Reading a Minibinder's Interface with CheW

A phenylalanine on a strand of the chemotaxis protein CheW, from Oscillospiraceae, offers its ring to both helices of a 65-residue minibinder. CheW is our target. Every complex we discuss is a computer model, and every binding outcome is a prediction drawn from those models.

Target sequence: MGKVNNLKKKSRNKDAAAKVVNTEKYLTFHIDNQLYTVPTSEVVEIIRMQPITYMPNLPPYVKGVINLRGKIVPLIDMRLKFGKEEQEYGARTSVIIVEYGEFTVGLIVDSVKDVRDVSEDQISSAPKYKKDIGDNYIKGIVSLKKESAMLMDIAKVLVHKKKAEKQKAADDADDPQRVPKTAVQ

Starting binder: SESEDEKIIKALKSSYVAANKAYQKVYEEAEKNGEDFDKILEAFEKFILRLLKAFFQFLDELENQ

A model of the two together, with the target as the first chain:
């Protein structure tokens, strides 16, 4: 047994490099070629498009309802909710079932992409300029390595949020010619 | 404080949730018994659809103010 005593792989001990990253899983999906995301904690399930019981005389973005195993679930077309053109549903069309409180709703989206791990440092505030109607329903931007996703605010989609007094941003100094009607001091 | 609009939204949501729970119970019983409960289920569905219609019409109206 006189071999070299060099057998011990000297595993230096573990270095507990505590890579503590508080991450949460986020579902990514597309609406009108834009990437959106929500935490998976807000998602009950994802299903394929089903035949819809259409409801007339509603806002166009409320397409109707489905019977999901004995629950009548309204479906919202997210393209129409965001003011985009209606598009025929296809093989990639998906319905994201969400709950807000106990209110269950299906969100019709163009496609579901994947699930990513996201940490707080990847999330930044929503853009200030609001060019599209959909910008009213986001609460942040998530930076994913090769791309960014708009963090959807499910509460704003499902429950009216009072319009900010948007005119308040009125530095709508687009009125630079506003002359004081009374030059009175 | 809770505005009248918020009270209405809350009441419609609560009514929808309760009606949907009742619908689900009847739906499950119909499947279990193999009996034809279609008329009862249809009545519940129509009631739920009226609640959803009121809710989304009201929500859309508020959003466009």
């Amino acid at each position: 047994m006189g071999k070299v005593n060099n057998l011990k792989k000297k595993s230096r001990n573990k270095d507990a490099a505590a890579k503590v990253v508080n991450t949460e899983k986020y579902l990514t999906f597309h609406i009108d070629n834009q990437l959106y995301t929500v935490p998976t904690s807000e998602v009950v399930e994802i299903i394929r498009m089903q035949p819809i019981t259409y409801m007339p005389n509603l806002p166009p973005y409320v397409k109707g309802v489905i019977n999901l195993r004995g629950k009548i679930v309204p479906l919202i077309d997210m393209r129409l909710k965001f003011g985009k053109e209606e598009q025929e549903y296809g093989a990639r069309t998906s319905v994201i079932i969400v709950e807000y409180g106990e209110f269950t709703v299906g969100l019709i989206v163009d496609s579901v992409k994947d699930v990513r791990d996201v940490s707080e440092d990847q999330i930044s505030s929503a853009p200030k300029y609001k060019k599209d109607i959909g910008d009213n329903y986001i609460k942040g931007i998530v930076s994913l390595k090769k791309e960014s996703a708009m963090l959807m605010d499910i509460a704003k989609v499902l429950v009216h949020k009072k319009k900010a007094e948007k005119q308040k941003a009125a530095d709508d100094a687009d009125d630079p010619q506003r002359v004081p009607k009374t030059a009175v001091q | 404080s809770e505005s009248e609009d918020e009270k209405i939204i809350k009441a419609l949501k609560s009514s929808y949730v309760a009606a949907n729970k009742a619908y689900q119970k009847v739906y499950e019983e119909a499947e279990k018994n193999g009996e034809d409960f279609d008329k009862i289920l249809e009545a519940f569905e129509k009631f739920i659809l009226r609640l959803l219609k009121a809710f989304f019409q009201f929500l859309d109206e508020l959003e466009n103010q």

Problem. We begin with Y23A, D60S, L62R and E63Y. Binder Tyr23 hydrogen-bonds to target Asn67, Asp60 hydrogen-bonds to target Tyr61, Leu62 lies against target His160, and Glu63 forms a salt bridge with target Lys81. Does this step improve or worsen predicted binding?

Solution. It worsens it greatly, and the model finds no reliable placement for the binder. Disturbing polar partnerships on both helices may be too much, though we cannot single out a replacement.

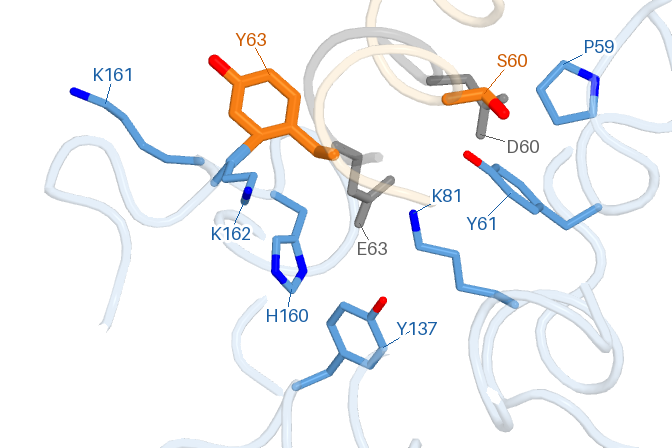
E63Y and D60S near target Tyr61, Lys81 and Tyr137, with old side chains gray, new ones orange and target residues blue. Here and below, any dashes link polar atoms that lie close in one sampled model; the text counts only contacts that most of the models share.

Problem. Consider L49A, L62Q and Q65M. Binder Leu49 rests on target Met55 and Val65, Leu62 meets target His160, and Gln65 has no lasting partner. Do these replacements reduce predicted binding?

Solution. Yes, they reduce it. Ala49 keeps target Met55 but no longer reaches Val65, while binder Gln62 and Met65 merely graze the target. Lost hydrophobic contact is a likely cause.

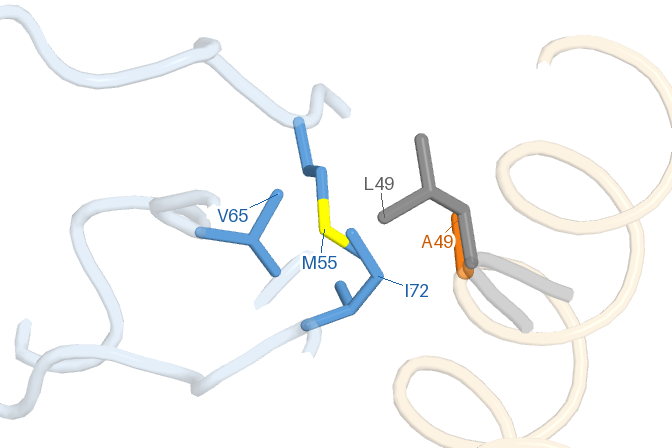
L49A beside target Met55, Val65 and Ile72.

Problem. Take I9A, V17I and F55Y. Binder Ile9 makes no regular contact, Val17 touches target Glu102, and Phe55 leans on target Phe103. Is this a predicted upgrade over the best design so far?

Solution. Yes, it's an upgrade, and all three replacements carry forward. Binder Ile17 now reaches target Phe103 too, while Tyr55 keeps that ring contact and hydrogen-bonds to the backbone of target Leu158. These additions plausibly outweigh losses elsewhere, including binder Tyr16's bond to target Thr104.

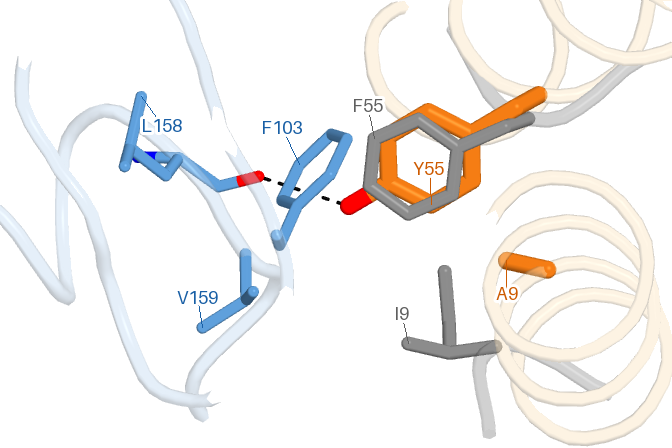
F55Y and I9A, with target Phe103, Leu158 and Val159.

Problem. Next come Y16F and E45K. Binder Tyr16 touches target Phe103 and hydrogen-bonds to the Ile72 backbone, while binder Glu45 only brushes that isoleucine. How is the variant expected to fare?

Solution. About equally, so we keep the earlier design. Binder Phe16 loses the hydrogen bond but stays on target Phe103, and Lys45 settles against target Ile72. The hydroxyl may be dispensable, or the lysine may compensate.

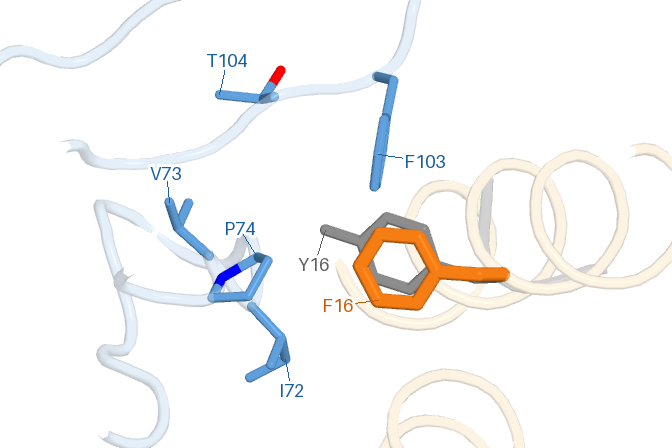
Y16F among target Ile72, Phe103 and Thr104.

Problem. Binder Glu6 now lies against target His160, Ile17 against target Glu102 and Phe103, and Ile48 against target Ile72. Predict the effect of E6Y, I17H and I48N on complex formation.

Solution. It is predicted to be strongly disfavored, and no dependable pose emerges. Two hydrophobic contacts turn polar as a bulky ring arrives at binder position 6, and any of these could contribute.

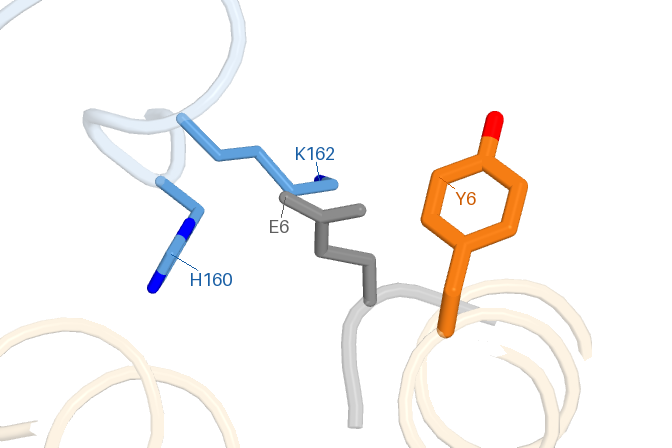
E6Y beside target His160 and Lys162.

Problem. Try Y16V, I48F, F56L and E63K. Binder Tyr16 and Ile48 both meet target Ile72, Phe56 sits among target Pro59, Val62, Pro74 and Ile76, and Glu63 pairs with target Lys81. Is modeled binding better or worse?

Solution. Much worse, with no trustworthy docking arrangement. Two aromatic side chains shrink, an isoleucine becomes a ring, and a positive charge replaces a lysine's acidic partner. Each is a reasonable suspect.

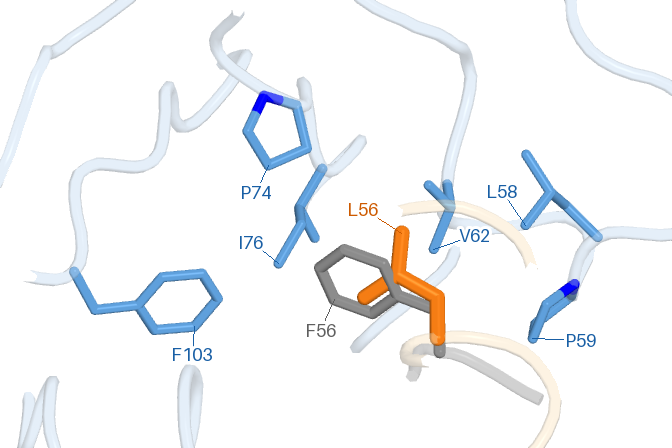
F56L near target Val62, Pro74 and Ile76, with the variant laid onto the earlier design's pose.

Problem. Now take E6S, N20G and L49V. Binder Glu6 touches target His160, and Leu49 covers target Met55 and Val65. Binder Asn20 lies along target Lys71 and Ile72, hydrogen-bonding to the latter's backbone. Does predicted binding improve or worsen?

Solution. It worsens sharply. The pose shifts, and binder Ser6 and Gly20 lose touch with the target, although Val49 keeps the leucine's partners. Glycine has no side chain to bond with and tends to destabilize helices, so it may well contribute.

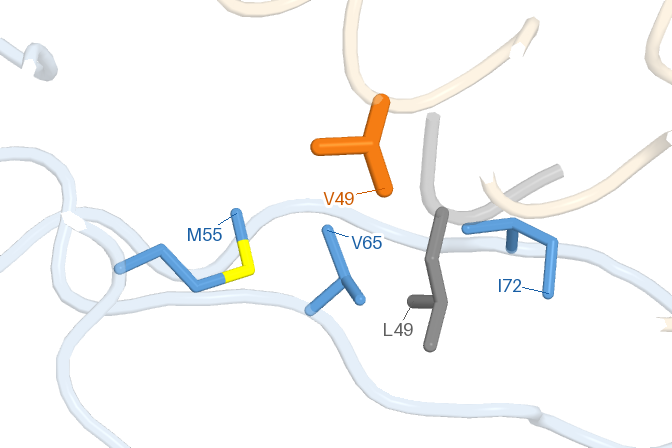
L49V facing target Met55, Val65 and Ile72.

Problem. Binder Lys13 rests on target Phe103, and Gln24 on target Gly70. Do K13L and Q24E reduce predicted binding?

Solution. No, they increase it, and both join the best design so far. Binder Leu13 offers the same ring a fully nonpolar side chain. Binder Glu24 gains a backbone-to-backbone hydrogen bond with target Gly70 and touches Lys71, whose positive charge should suit it. Either replacement could account for the gain.

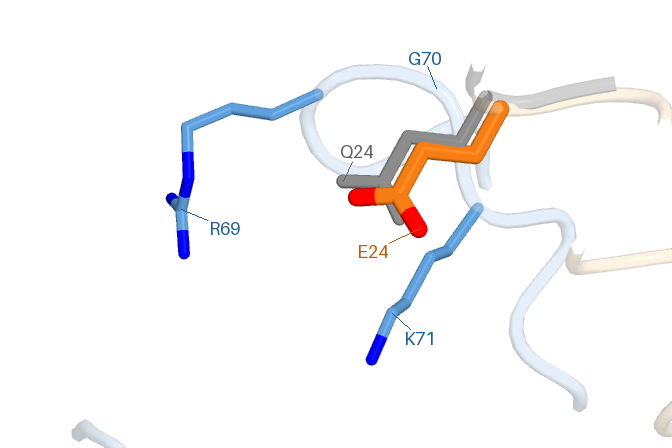
Q24E alongside target Arg69, Gly70 and Lys71.

Problem. Consider E6D, L13F, N20G and L59M. Binder Glu6 now hydrogen-bonds to target His160, Leu13 meets target Phe103, Asn20 bonds to target Ile72, and Leu59 touches target Val159 and His160. Should we expect an upgrade in binding?

Solution. No, it's a large predicted downgrade. Binder Phe13 and Met59 keep the old partners, but Asp6 and Gly20 disengage. Binder Glu24 leaves target Gly70, though it gains a salt bridge to Lys71. A weakened hold along the first helix seems likely.

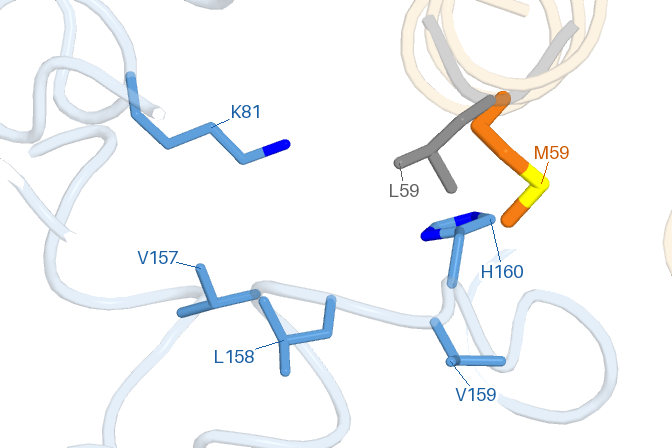
L59M near target Leu158, Val159 and His160.

Problem. This step makes E6D, N20D, Y27K and L49M. Binder Glu6 bonds to target His160 and Asn20 to target Ile72, Tyr27 covers target Arg69 and Gly70, and Leu49 meets target Met55 and Val65. How does the variant fare in prediction?

Solution. Far worse, even though binder Asp20 keeps the backbone bond and adds a salt bridge to target Lys71, and Met49 keeps its neighbors. Binder Asp6 and Lys27 scarcely reach the target, and Glu24 loses its backbone bond. A new salt bridge does not guarantee a better interface.

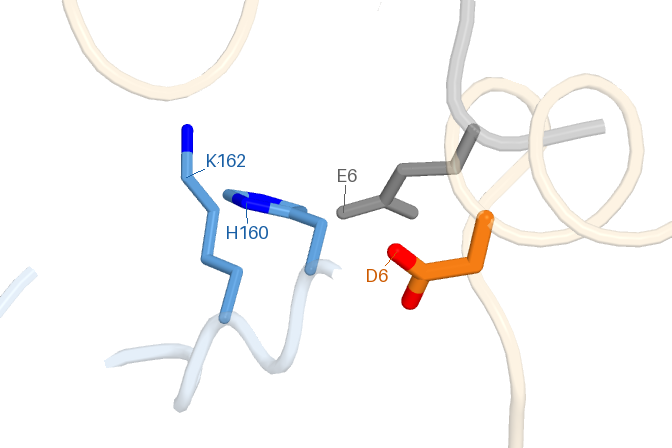
E6D next to target His160 and Lys162.

Problem. Binder Glu24 bonds to target Gly70, Tyr55 to target Leu158, and Asp60 to target Tyr61, while Phe56 nestles among target Val62, Pro74 and Ile76. Predict what E24I, Y55L, F56T and D60L do to complex formation.

Solution. It is predicted to be heavily disfavored, and the binder cannot be placed with confidence. Losing two rings and the polar groups facing target Leu158 and Tyr61 probably undermines the second helix's grip.

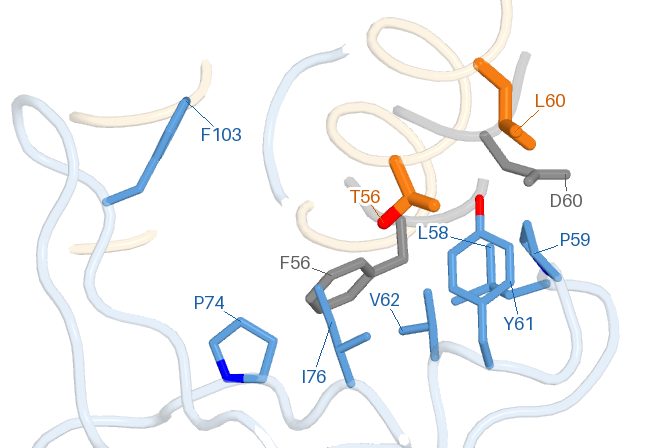
F56T and D60L, with target Tyr61, Val62, Pro74 and Ile76.

Problem. Try E6T, L52M and F56Y. Binder Glu6 bonds to target His160, Leu52 touches target Pro74, and Phe56 occupies its hydrophobic patch. Is modeled binding better or worse?

Solution. Much worse. Binder Met52 reaches further, to target Met55 and Val65, and Tyr56 stays in the patch. Yet Thr6 hardly meets the target, and the hydrogen bonds to target Gly70 and Tyr61 disappear. Perhaps the larger side chains unsettle the fit, or the added hydroxyl suits this greasy spot poorly.

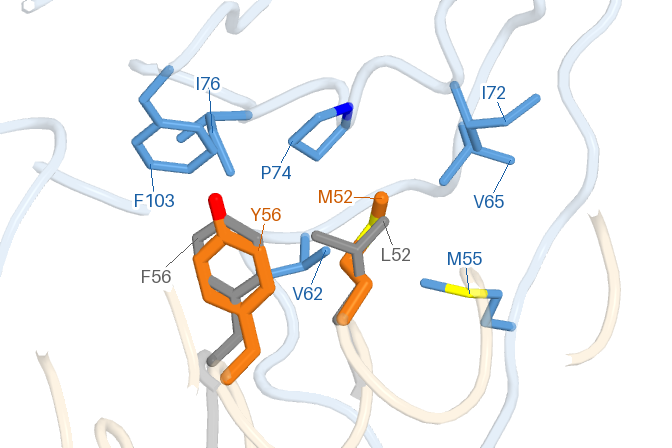
F56Y and L52M among target Met55, Val62, Val65, Pro74 and Ile76.

Problem. Binder Asp5 has no stable partner, and Ile48 touches target Ile72. Do D5E and I48T improve or worsen predicted binding?

Solution. Neither; the pair looks neutral and is not kept. Binder Glu5 stays clear of the target, Thr48 still meets target Ile72, and other contacts come and go. Threonine shares isoleucine's branched shape, which the asparagine and phenylalanine tried here lack, so shape may matter most.

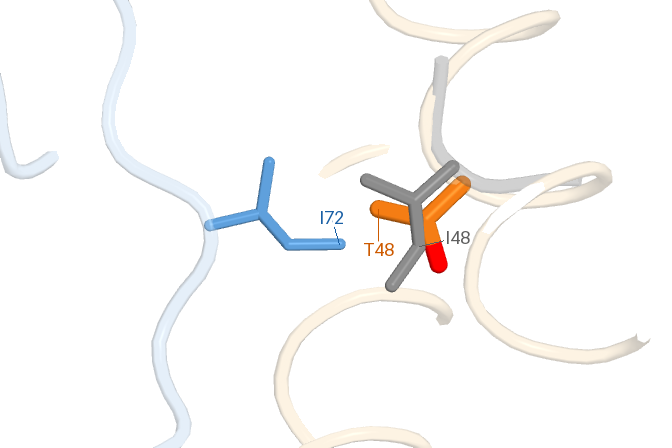
I48T against target Ile72.

Problem. Binder Tyr16 spans target Ile72 and Phe103, and Tyr27 lies over target Arg69 and Gly70. Do Y16R and Y27M reduce predicted binding?

Solution. Yes, severely, leaving no credible pose. Variants with valine or arginine at binder position 16 lose heavily while the one with phenylalanine holds, suggesting that the ring matters. Still, the loss of binder Tyr27 could share the blame.

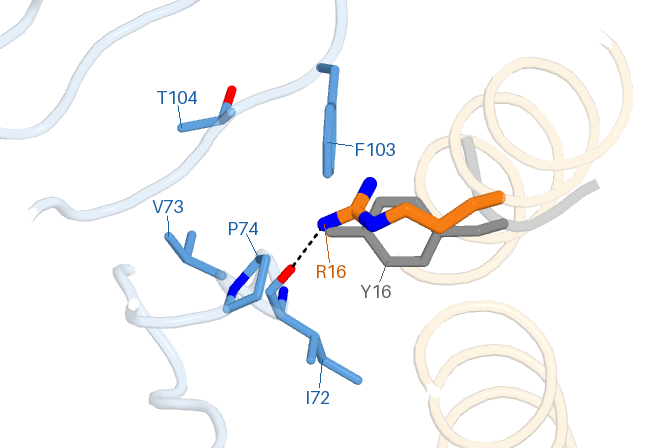
Y16R near target Ile72, Pro74 and Phe103.

Problem. Take A22V, F47I, K53R and L59I. Binder Ala22 and Phe47 make no sustained target contact, Lys53 touches target Met55 and Leu58, and Leu59 meets target Val159 and His160. Is this a predicted upgrade?

Solution. Yes, and all four replacements are kept. Binder Arg53 lies against target Asn57 and Leu58, Ile59 retains only target His160, and Glu6 leaves that histidine. Binder Val22 and Ile47 remain outside the interface. The contacts do not explain the gain.

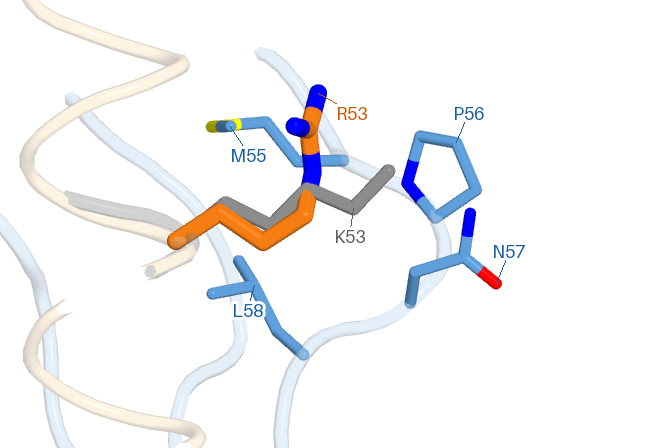
K53R beside target Met55, Asn57 and Leu58.

This design is the best overall, predicted to bind far better than the start through a confidently modeled interface. It carries I9A, K13L, V17I, A22V, Q24E, F47I, K53R, F55Y and L59I.

Final binder: SESEDEKIAKALLSSYIAANKVYEKVYEEAEKNGEDFDKILEAFEKIILRLLRAYFQFIDELENQ

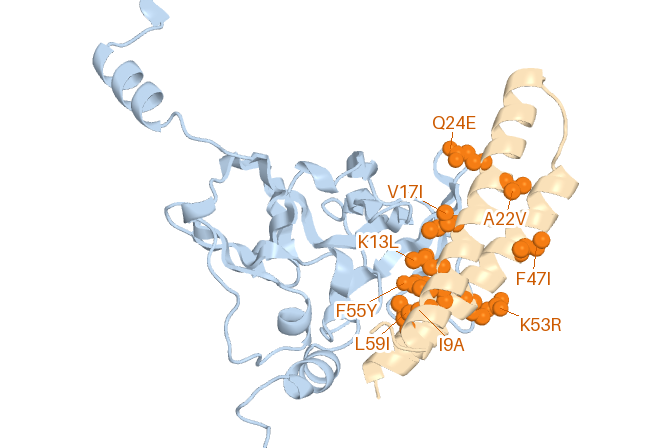
The whole final complex, target pale blue and binder pale orange, with side chains that differ from the start as orange spheres.

What, then, does CheW want? Since replacements always come in groups, our conclusions are inferences. The predictions favor surrounding target Phe103 with binder Leu13, Ile17, a ring at position 16, and Tyr55, which also bonds to the target's Leu158 backbone. They favor binder Phe56 in the patch formed by target Val62, Pro74 and Ile76, with leucines at 49 and 52 nearby and a branched isoleucine or threonine at 48.

Along target Asn67 to Ile72, the models favor the hydrogen bonds of binder Asn20, Tyr23 and Glu24, and the broad ring of Tyr27. Binder Asp60 suits target Tyr61, and glutamate appears preferable at binder position 6. The predictions argue against glycine at binder position 20, against giving up the rings at 16 and 27, and against making Phe56 either smaller or more polar.